Researcher: The target is lysyl-tRNA ligase from Halobacteria, possibly just one domain of the enzyme that attaches lysine to its tRNA. The binder is a nanobody, and both chains are numbered sequentially.

Target sequence: MTDLPDAEFDDDTGRALDELADVVEAGHGGEAIQSEIFETAREHDLDPGDLFTAGYRLFFDTDQGPKLGPFLAELDREFVVRRLRREG

Starting nanobody: QVQLVESGGGLVQPGGSLRLSCAASGFSISNYVMAWFRQAPGKEREGVSWLIGSTGFTTYVDSVKDRFTISRHNANNTVYLQMNMLKPEDTAIYYCAAADFSGNPSRRSVKIYWGQGTQVTVSS

The two are predicted to dock like this:
């Protein structure tokens, strides 16, 4: 048994994850969440791959993962938002 | 107490198939996110496939998509990984994992439960 770890991100990535949390909290579906990952990365001048990697670390404790938007949409929204905001 | 027991690993030639099983006890797989991870020598453990127990949603990393299928049998509380078209780079110890991703507000952290692993070796 292990804990799903807290992850450390730089300020730009952290702000992007917070914005993504707001998108998820608004109730968008999985393909919309997927598209918003790309848009949020662009808005914060991040490589989309870096934002995907941040998501994989938060939810899977790994650097690679599946299509993230549809997966997150199948989870409890409150849990996803809390995780993206790094609140536990 | 939570237990995960993997079985079904072995030695297989490239192009062959194996079916891994993960027998779970102490919880219902329909309430958890079930997953397969693998770890090759000298590498970090990596995720392979996920099944969300509450919805039946499945997903895969791109490198195994179209070759691996995660499935379950709720009545015997077991998750499976059917692995087809195996390649030498699939050689690893395969671990079953379970995590409770519920939105339960009393939880402070997500616990990940791990099996002991089963060796898969793909070699001529």
């Amino acid at each position: 048994m292990t804990d799903l770890p807290d992850a450390e991100f730089d300020d730009d990535t952290g702000r992007a994850l917070d914005e993504l949390a707001d998108v998820v909290e608004a109730g968008h579906g999985g393909e919309a969440i997927q598209s918003e990952i790309f848009e949020t990365a662009r808005e914060h001048d991040l490589d989309p791959g870096d934002l995907f990697t941040a998501g994989y670390r938060l939810f899977f404790d790994t650097d690679q993962g599946p299509k993230l938007g549809p997966f997150l949409a199948e989870l409890d929204r409150e849990f996803v938002v809390r995780r993206l905001r790094r609140e536990g | 107490q939570v237990q995960l027991v993997e079985s079904g690993g072995g030695l297989v030639q490239p192009g062959g198939s194996l079916r891994l099983s993960c027998a779970a006890s102490g919880f219902s797989i329909s309430n958890y996110v079930m997953a397969w991870f693998r770890q090759a020598p000298g590498k970090e453990r990596e995720g392979v496939s996920w099944l969300i127990g509450s919805t039946g949603f499945t997903t895969y990393v791109d490198s195994v998509k179209d070759r691996f299928t995660i499935s379950r049998h709720n009545a015997n509380n077991t998750v499976y990984l059917q692995m087809n078209m195996l390649k030498p780079e699939d050689t690893a110890i395969y671990y079953c994992a379970a995590a409770d991703f519920s939105g339960n507000p009393s939880r402070r952290s997500v616990k990940i439960y791990w099996g002991q692993g089963t060796q898969v070796t793909v070699s001529s």

What is the site like?

Modeller: It spans the target's N-terminal residues M1 to L4, a loop from D61 to P66, and a largely helical surface bearing F59, F60, F71, L75 and F79, with acidic E74, D76 and E78 nearby. The nanobody meets it mainly through CDR2 and CDR3. All the complexes are computed, so every binding outcome is a prediction rather than a measurement.

Researcher: Does predicted binding rise after S102Q and V110Q, both in CDR3?

Modeller: No, it falls. Q102 has no steady contact where serine only grazed the target. Q110 keeps valine's backbone hydrogen bond to target L4 and its packing on L4 and F79. A polar amide may suit those greasy neighbours less well, but either change could be responsible.

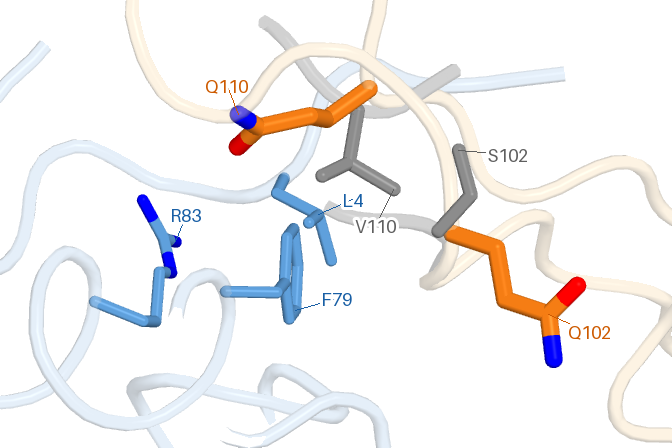
V110Q and S102Q near target L4, F79 and R83, with old side chains gray, new ones orange and target residues blue. Each close-up shows one of several predicted models, with close polar atoms joined by dashes; only those that persist from model to model count as bonds in the text.

Researcher: Does F101R, in CDR3, make this a better binder?

Modeller: No, it is predicted to be far worse. F101 rests against target L4, F59, L75 and F79, while the arginine design has no reliable pose. Placing a charge among those hydrophobic side chains is probably costly.

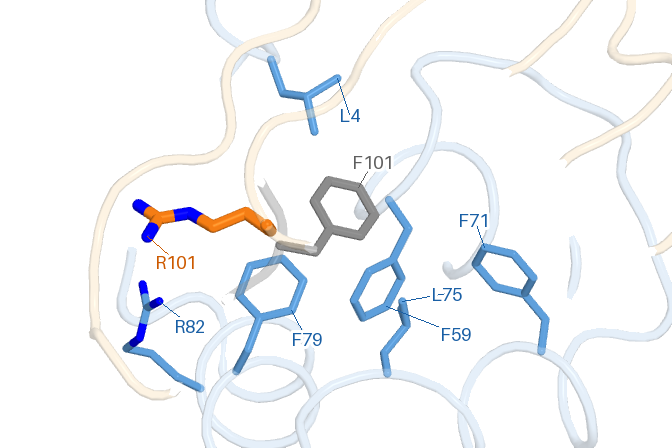
F101R with target L4, F59, F71, L75 and F79.

Researcher: Do F57Y in CDR2 and I112V in CDR3 tighten or loosen the modelled complex?

Modeller: They tighten it, and this design becomes the running best. Y57 lies against target P70, F71 and E74, as phenylalanine did. V112 keeps isoleucine's backbone hydrogen bond to target T2 and its packing on L4. The unchanged contacts don't explain the gain or show which change supplies it.

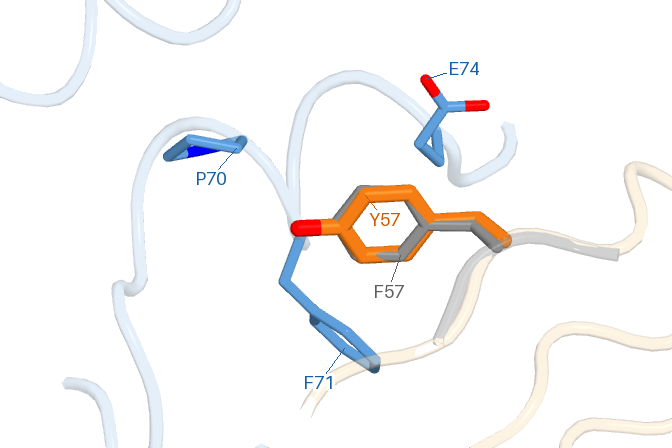
F57Y with target P70, F71 and E74.

Researcher: Are R107A and Y113W, in CDR3, tolerated without loss of affinity?

Modeller: No, predicted affinity is lost. R107 had no steady contact, whereas A107 touches target R82 and makes a backbone hydrogen bond to R83. The binder's P105 also bonds to R82, and W113 sits on target M1 as tyrosine did. The design fares worse despite its added contacts.

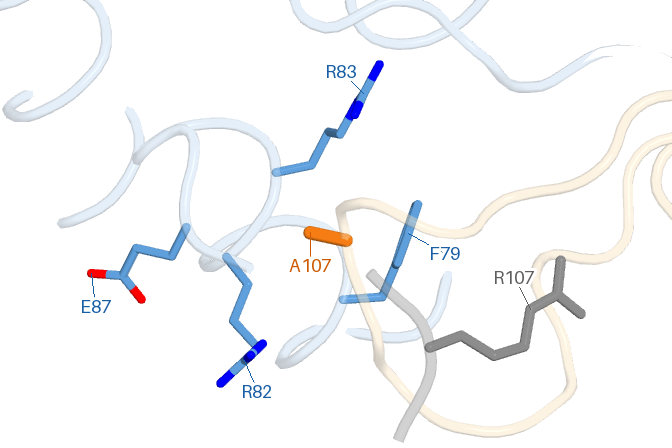
R107A with target F79, R82, R83 and E87, the old binder laid onto the new pose.

Researcher: Does binding rise after T55L in CDR2 and P105V in CDR3?

Modeller: No, it is predicted to fall sharply. T55 hydrogen-bonds to target E74, and leucine can only lean against it. Position 105 skims target R82 before and after, with valine also brushing E78. Depriving a carboxylate of its partner could hurt, as could losing proline's hold on the loop's shape.

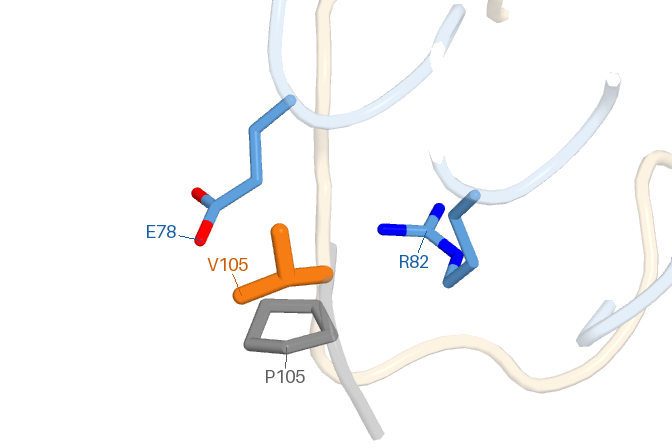
P105V with target E78 and R82.

Researcher: Do Y57F and V112K make a better binder?

Modeller: No, a much worse one in the prediction. F57 keeps tyrosine's contacts with target P70, F71 and E74. K112 retains the backbone bond to target T2 but trades packing on L4 for a hydrogen bond to the backbone of F60. That lost hydrophobic contact is a plausible cause, though the missing hydroxyl at 57 may contribute.

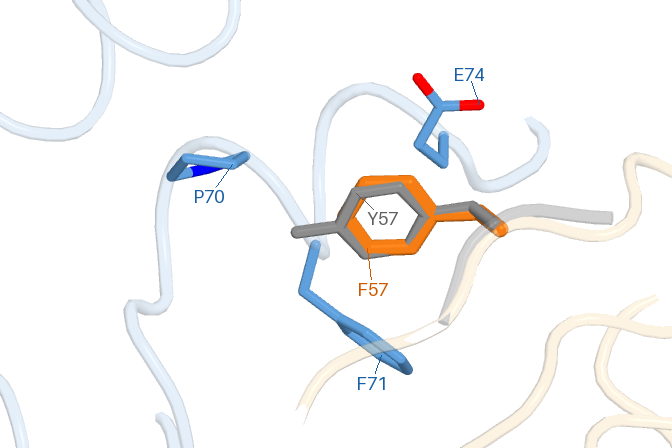
Y57F with target P70, F71 and E74.

Researcher: Does S109Y, in CDR3, tighten or loosen the computed complex?

Modeller: It loosens it greatly. Serine sits against target D3, while tyrosine reaches L4 and D6. Some contacts appear, including a salt bridge from the binder's R108 to D6, but the binder's F101 loses L4, Y57 loses P70 and V61 loses G65. The large ring seems to disturb the surrounding fit.

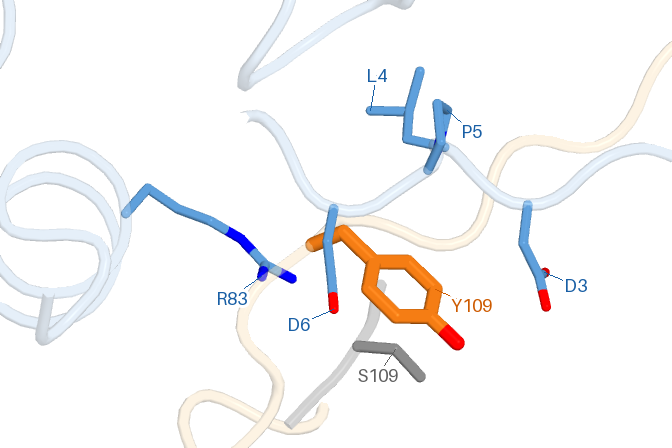
S109Y with target D3, L4, P5, D6 and R83.

Researcher: Is G103F, in CDR3, tolerated without loss of affinity?

Modeller: Yes, and predicted affinity even improves. Glycine hardly reaches target F79 and R82. Phenylalanine packs against both and against E78, while its backbone hydrogen-bonds to D76. The ring probably covers helical surface that glycine left unused. F103 joins Y57 and V112 in the running best.

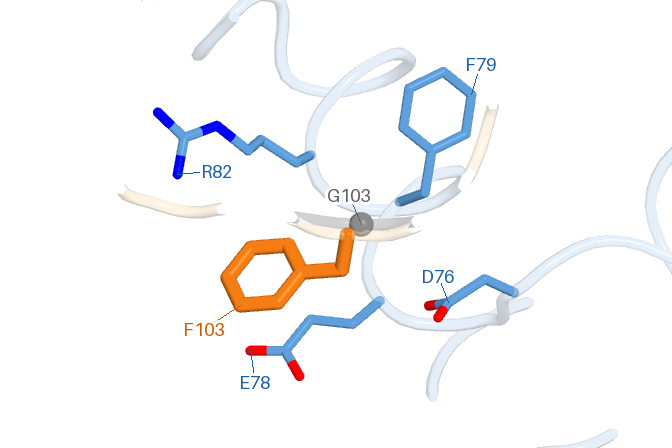
G103F with target D76, E78, F79 and R82.

Researcher: Does binding rise after Y57F and V112T?

Modeller: No, the modelled binding drops steeply. Position 57 again keeps its contacts. Threonine is about valine's size and keeps the backbone bond to target T2, but it no longer packs on L4, and the binder's F103 loses its bond to D76. This suggests that 112 needs a nonpolar side chain, although Y57F again clouds the comparison.

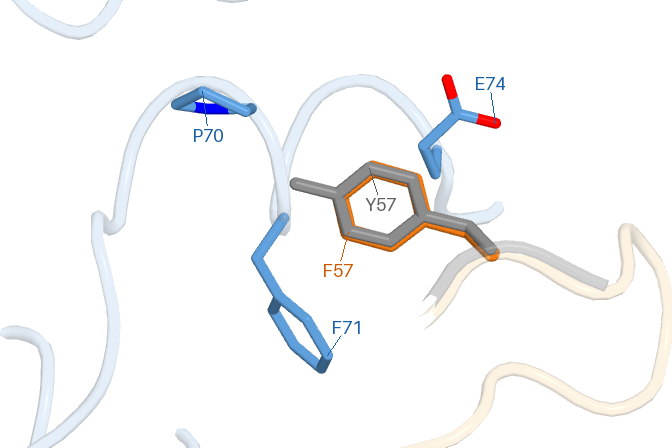
Y57F with target P70, F71 and E74.

Researcher: Do Y57D and Y113M make a better binder?

Modeller: No, a far worse one is predicted, with no dependable pose to inspect. Y57 covered target P70, F71 and E74, while Y113 only grazed M1 in the running best. Aspartate would remove a ring and put negative charge near E74, which makes it the likelier cause, but that is an inference.

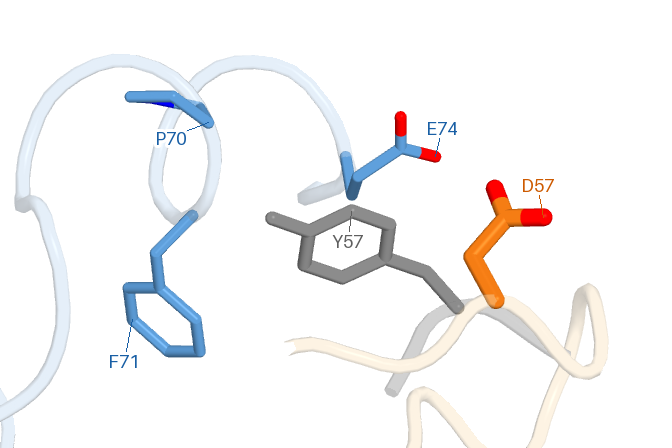
Y57D with target P70, F71 and E74.

Researcher: Do Y57I and S102R tighten or loosen the modelled complex?

Modeller: They loosen it considerably. I57 keeps contact with target E74 but loses P70 and F71, perhaps because a branched side chain cannot span what a flat ring does. R102, like serine, only brushes target D76 and F79, forming no salt bridge. The share of each change is unknown.

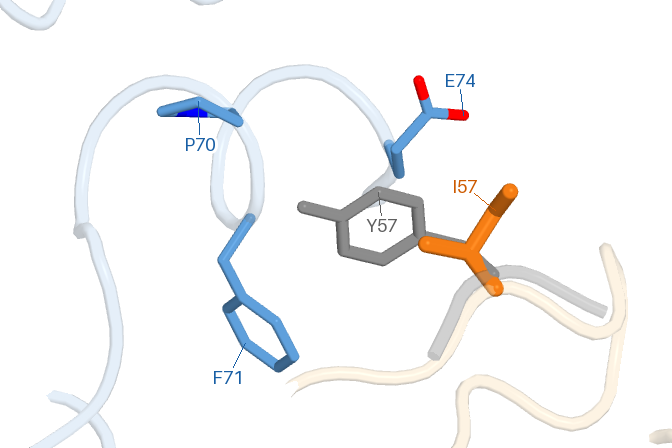
Y57I with target P70, F71 and E74.

Researcher: Is F101I tolerated without loss of affinity?

Modeller: No, much predicted affinity is lost. In the running best, F101 touches target L4, F59, F71, L75 and F79. Isoleucine reaches only F79, the pose shifts, and the binder's F103 loses its bond to D76. Being hydrophobic is apparently not enough here without the ring's reach and shape.

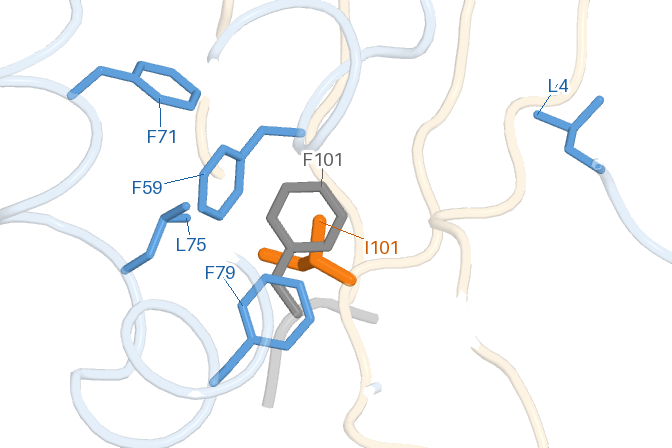
F101I with target L4, F59, F71, L75 and F79.

Researcher: Does binding rise after F103W and K111A, both in CDR3?

Modeller: Yes, it is predicted to rise, and both changes enter the running best. W103 keeps the backbone bond to target D76 and the packing on E78, F79 and R82. A111 gives up lysine's salt bridge to target D3 and touches M1. The broader ring may cover the helix better, though neither change is isolated. The design can evidently do without that salt bridge.

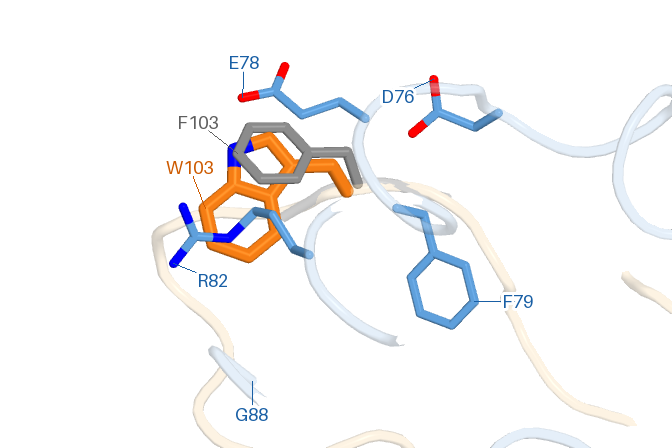
F103W with target D76, E78, F79 and R82.

Researcher: Do W103G and V112K make a better binder?

Modeller: No, the computed result is far worse. Glycine loses tryptophan's hold on target D76, E78, F79 and R82. K112 leaves target L4 for F60, and its backbone bond moves from T2 to M1. The pose shifts and the binder's F101 also loses L4. Both changes remove packing, so both may contribute.

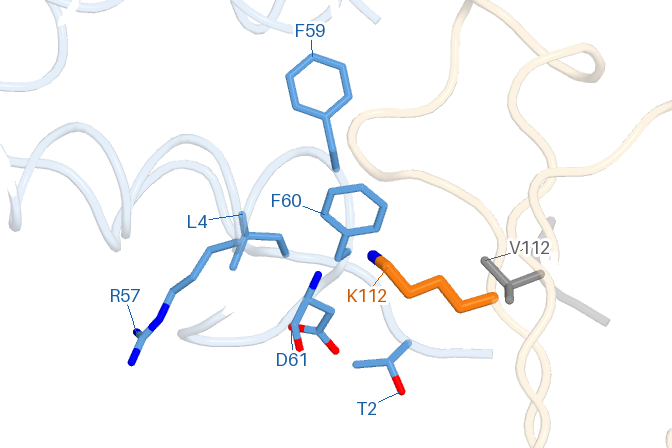
V112K with target T2, L4, F59, F60 and D61.

Researcher: On the current running best, does F101R tighten or loosen the modelled complex?

Modeller: It loosens it severely. Of phenylalanine's hydrophobic partners on the target, arginine keeps only L75. Hydrogen bonds from the binder's T55 to target E74 and from framework E46 to target Q64 also disappear. The gains made elsewhere do not seem to offset a charge in this pocket.

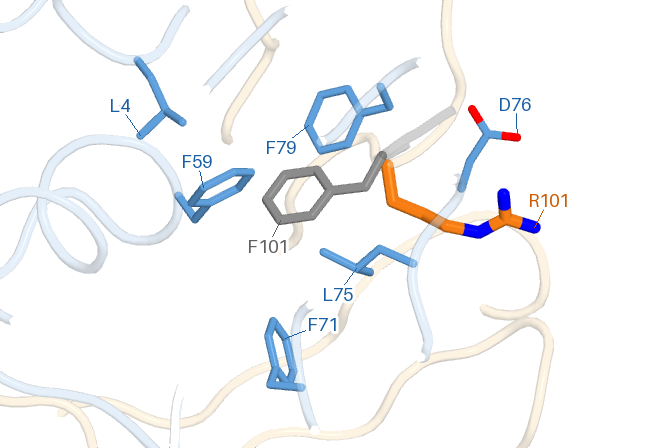
F101R with target L4, F59, F71, L75 and F79.

Researcher: Is R107S tolerated without loss of affinity?

Modeller: No, predicted affinity drops. Arginine only skims target F79, and serine has no steady contact. The binder's S109 loses a hydrogen bond to target D3. Since the design with alanine here also fared worse, R107 may help indirectly, through loop shape or attraction to an acidic target.

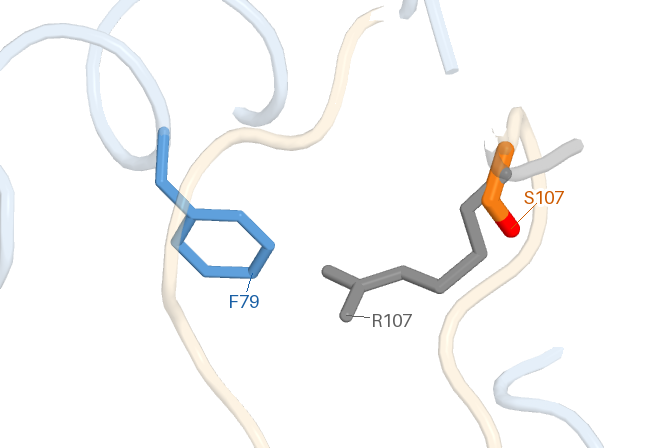
R107S with target F79.

Researcher: Does binding rise after F101V?

Modeller: No, the prediction is a large fall. Like isoleucine, valine keeps F79 but loses target L4, F59, F71 and L75, and the binder's W103 loses its bond to D76. A short, branched side chain probably leaves the pocket underfilled.

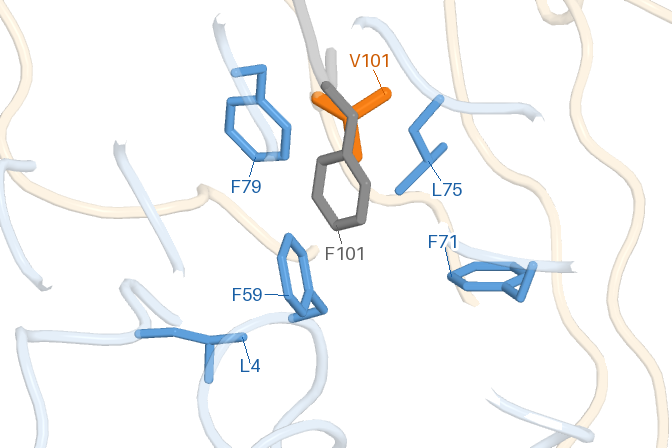
F101V with target L4, F59, F71, L75 and F79.

Researcher: Does V110A make a better binder?

Modeller: No, it is predicted to be worse. Alanine keeps the backbone bond to target L4 and the contact with F79, but stops packing on L4. The binder's S109 also loses target D3, and F101 loses F71. Together with the glutamine design, this suggests that valine offers a useful mix of bulk and hydrophobicity.

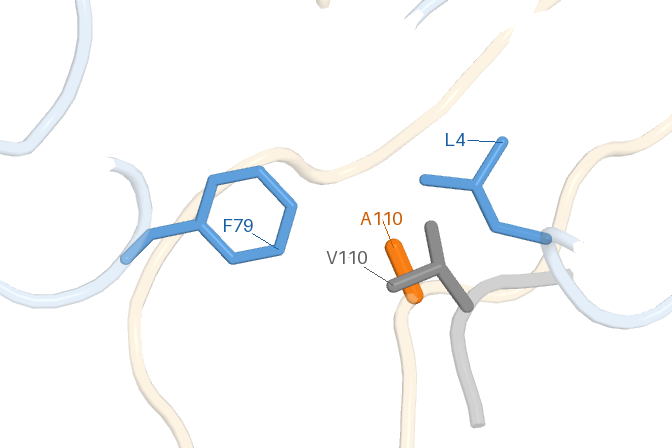
V110A with target L4 and F79.

Researcher: Do S102Y and Y113P tighten or loosen the computed complex?

Modeller: They loosen it greatly. Y102 packs against target D76, which serine only brushed, but P113 loses tyrosine's contact with M1. The binder's R45, E46 and T55 also lose their polar links to target D61, Q64 and E74. Proline may distort the backbone beside V112, which pairs with target T2, although Y102 could share the blame.

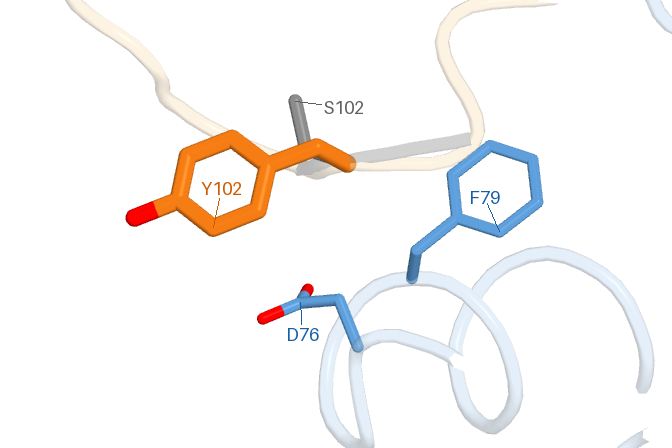
S102Y with target D76 and F79.

Researcher: Which design is best overall?

Modeller: The one carrying F57Y, G103W, K111A and I112V relative to the start. It is predicted to bind far better, with a confidently modelled interface.

Final nanobody: QVQLVESGGGLVQPGGSLRLSCAASGFSISNYVMAWFRQAPGKEREGVSWLIGSTGYTTYVDSVKDRFTISRHNANNTVYLQMNMLKPEDTAIYYCAAADFSWNPSRRSVAVYWGQGTQVTVSS

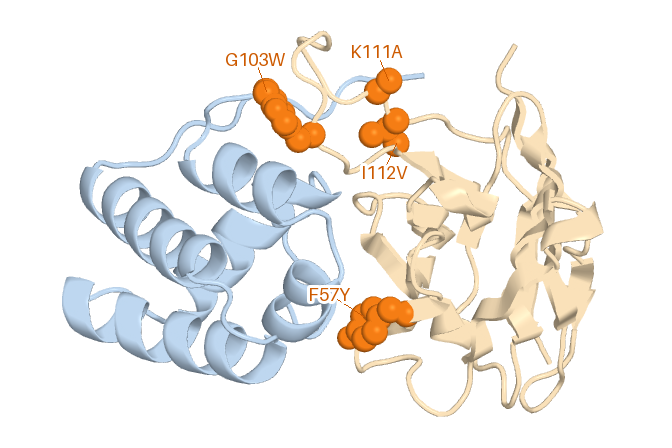
The whole final complex, with the target pale blue, the binder pale orange and side chains that differ from the start as orange spheres.

Researcher: What does this target want from a binder?

Modeller: The predictions favor phenylalanine at binder position 101, among target L4, F59, F71, L75 and F79, and a large aromatic at 103 against E78, F79 and R82. They favor valines at 110 and 112, whose backbones pair with the target's N-terminal stretch while their side chains pack on L4. In CDR2, W50 and I52 cover target F71 throughout the improved designs' shared scaffold, though neither is varied. The best design also has tyrosine at 57 and a hydrogen-bonding threonine at 55 beside target E74, choices supported only by paired changes.

The predictions disfavor arginine or smaller branched residues at 101, tyrosine at 109, and trimming R107 or V110. With less certainty, they argue against polar side chains at 110 and 112, losing the ring at 57, enlarging S102 and placing proline at 113. Overall, they favor well-fitted hydrophobic packing over extra polar contacts at the edge of the site.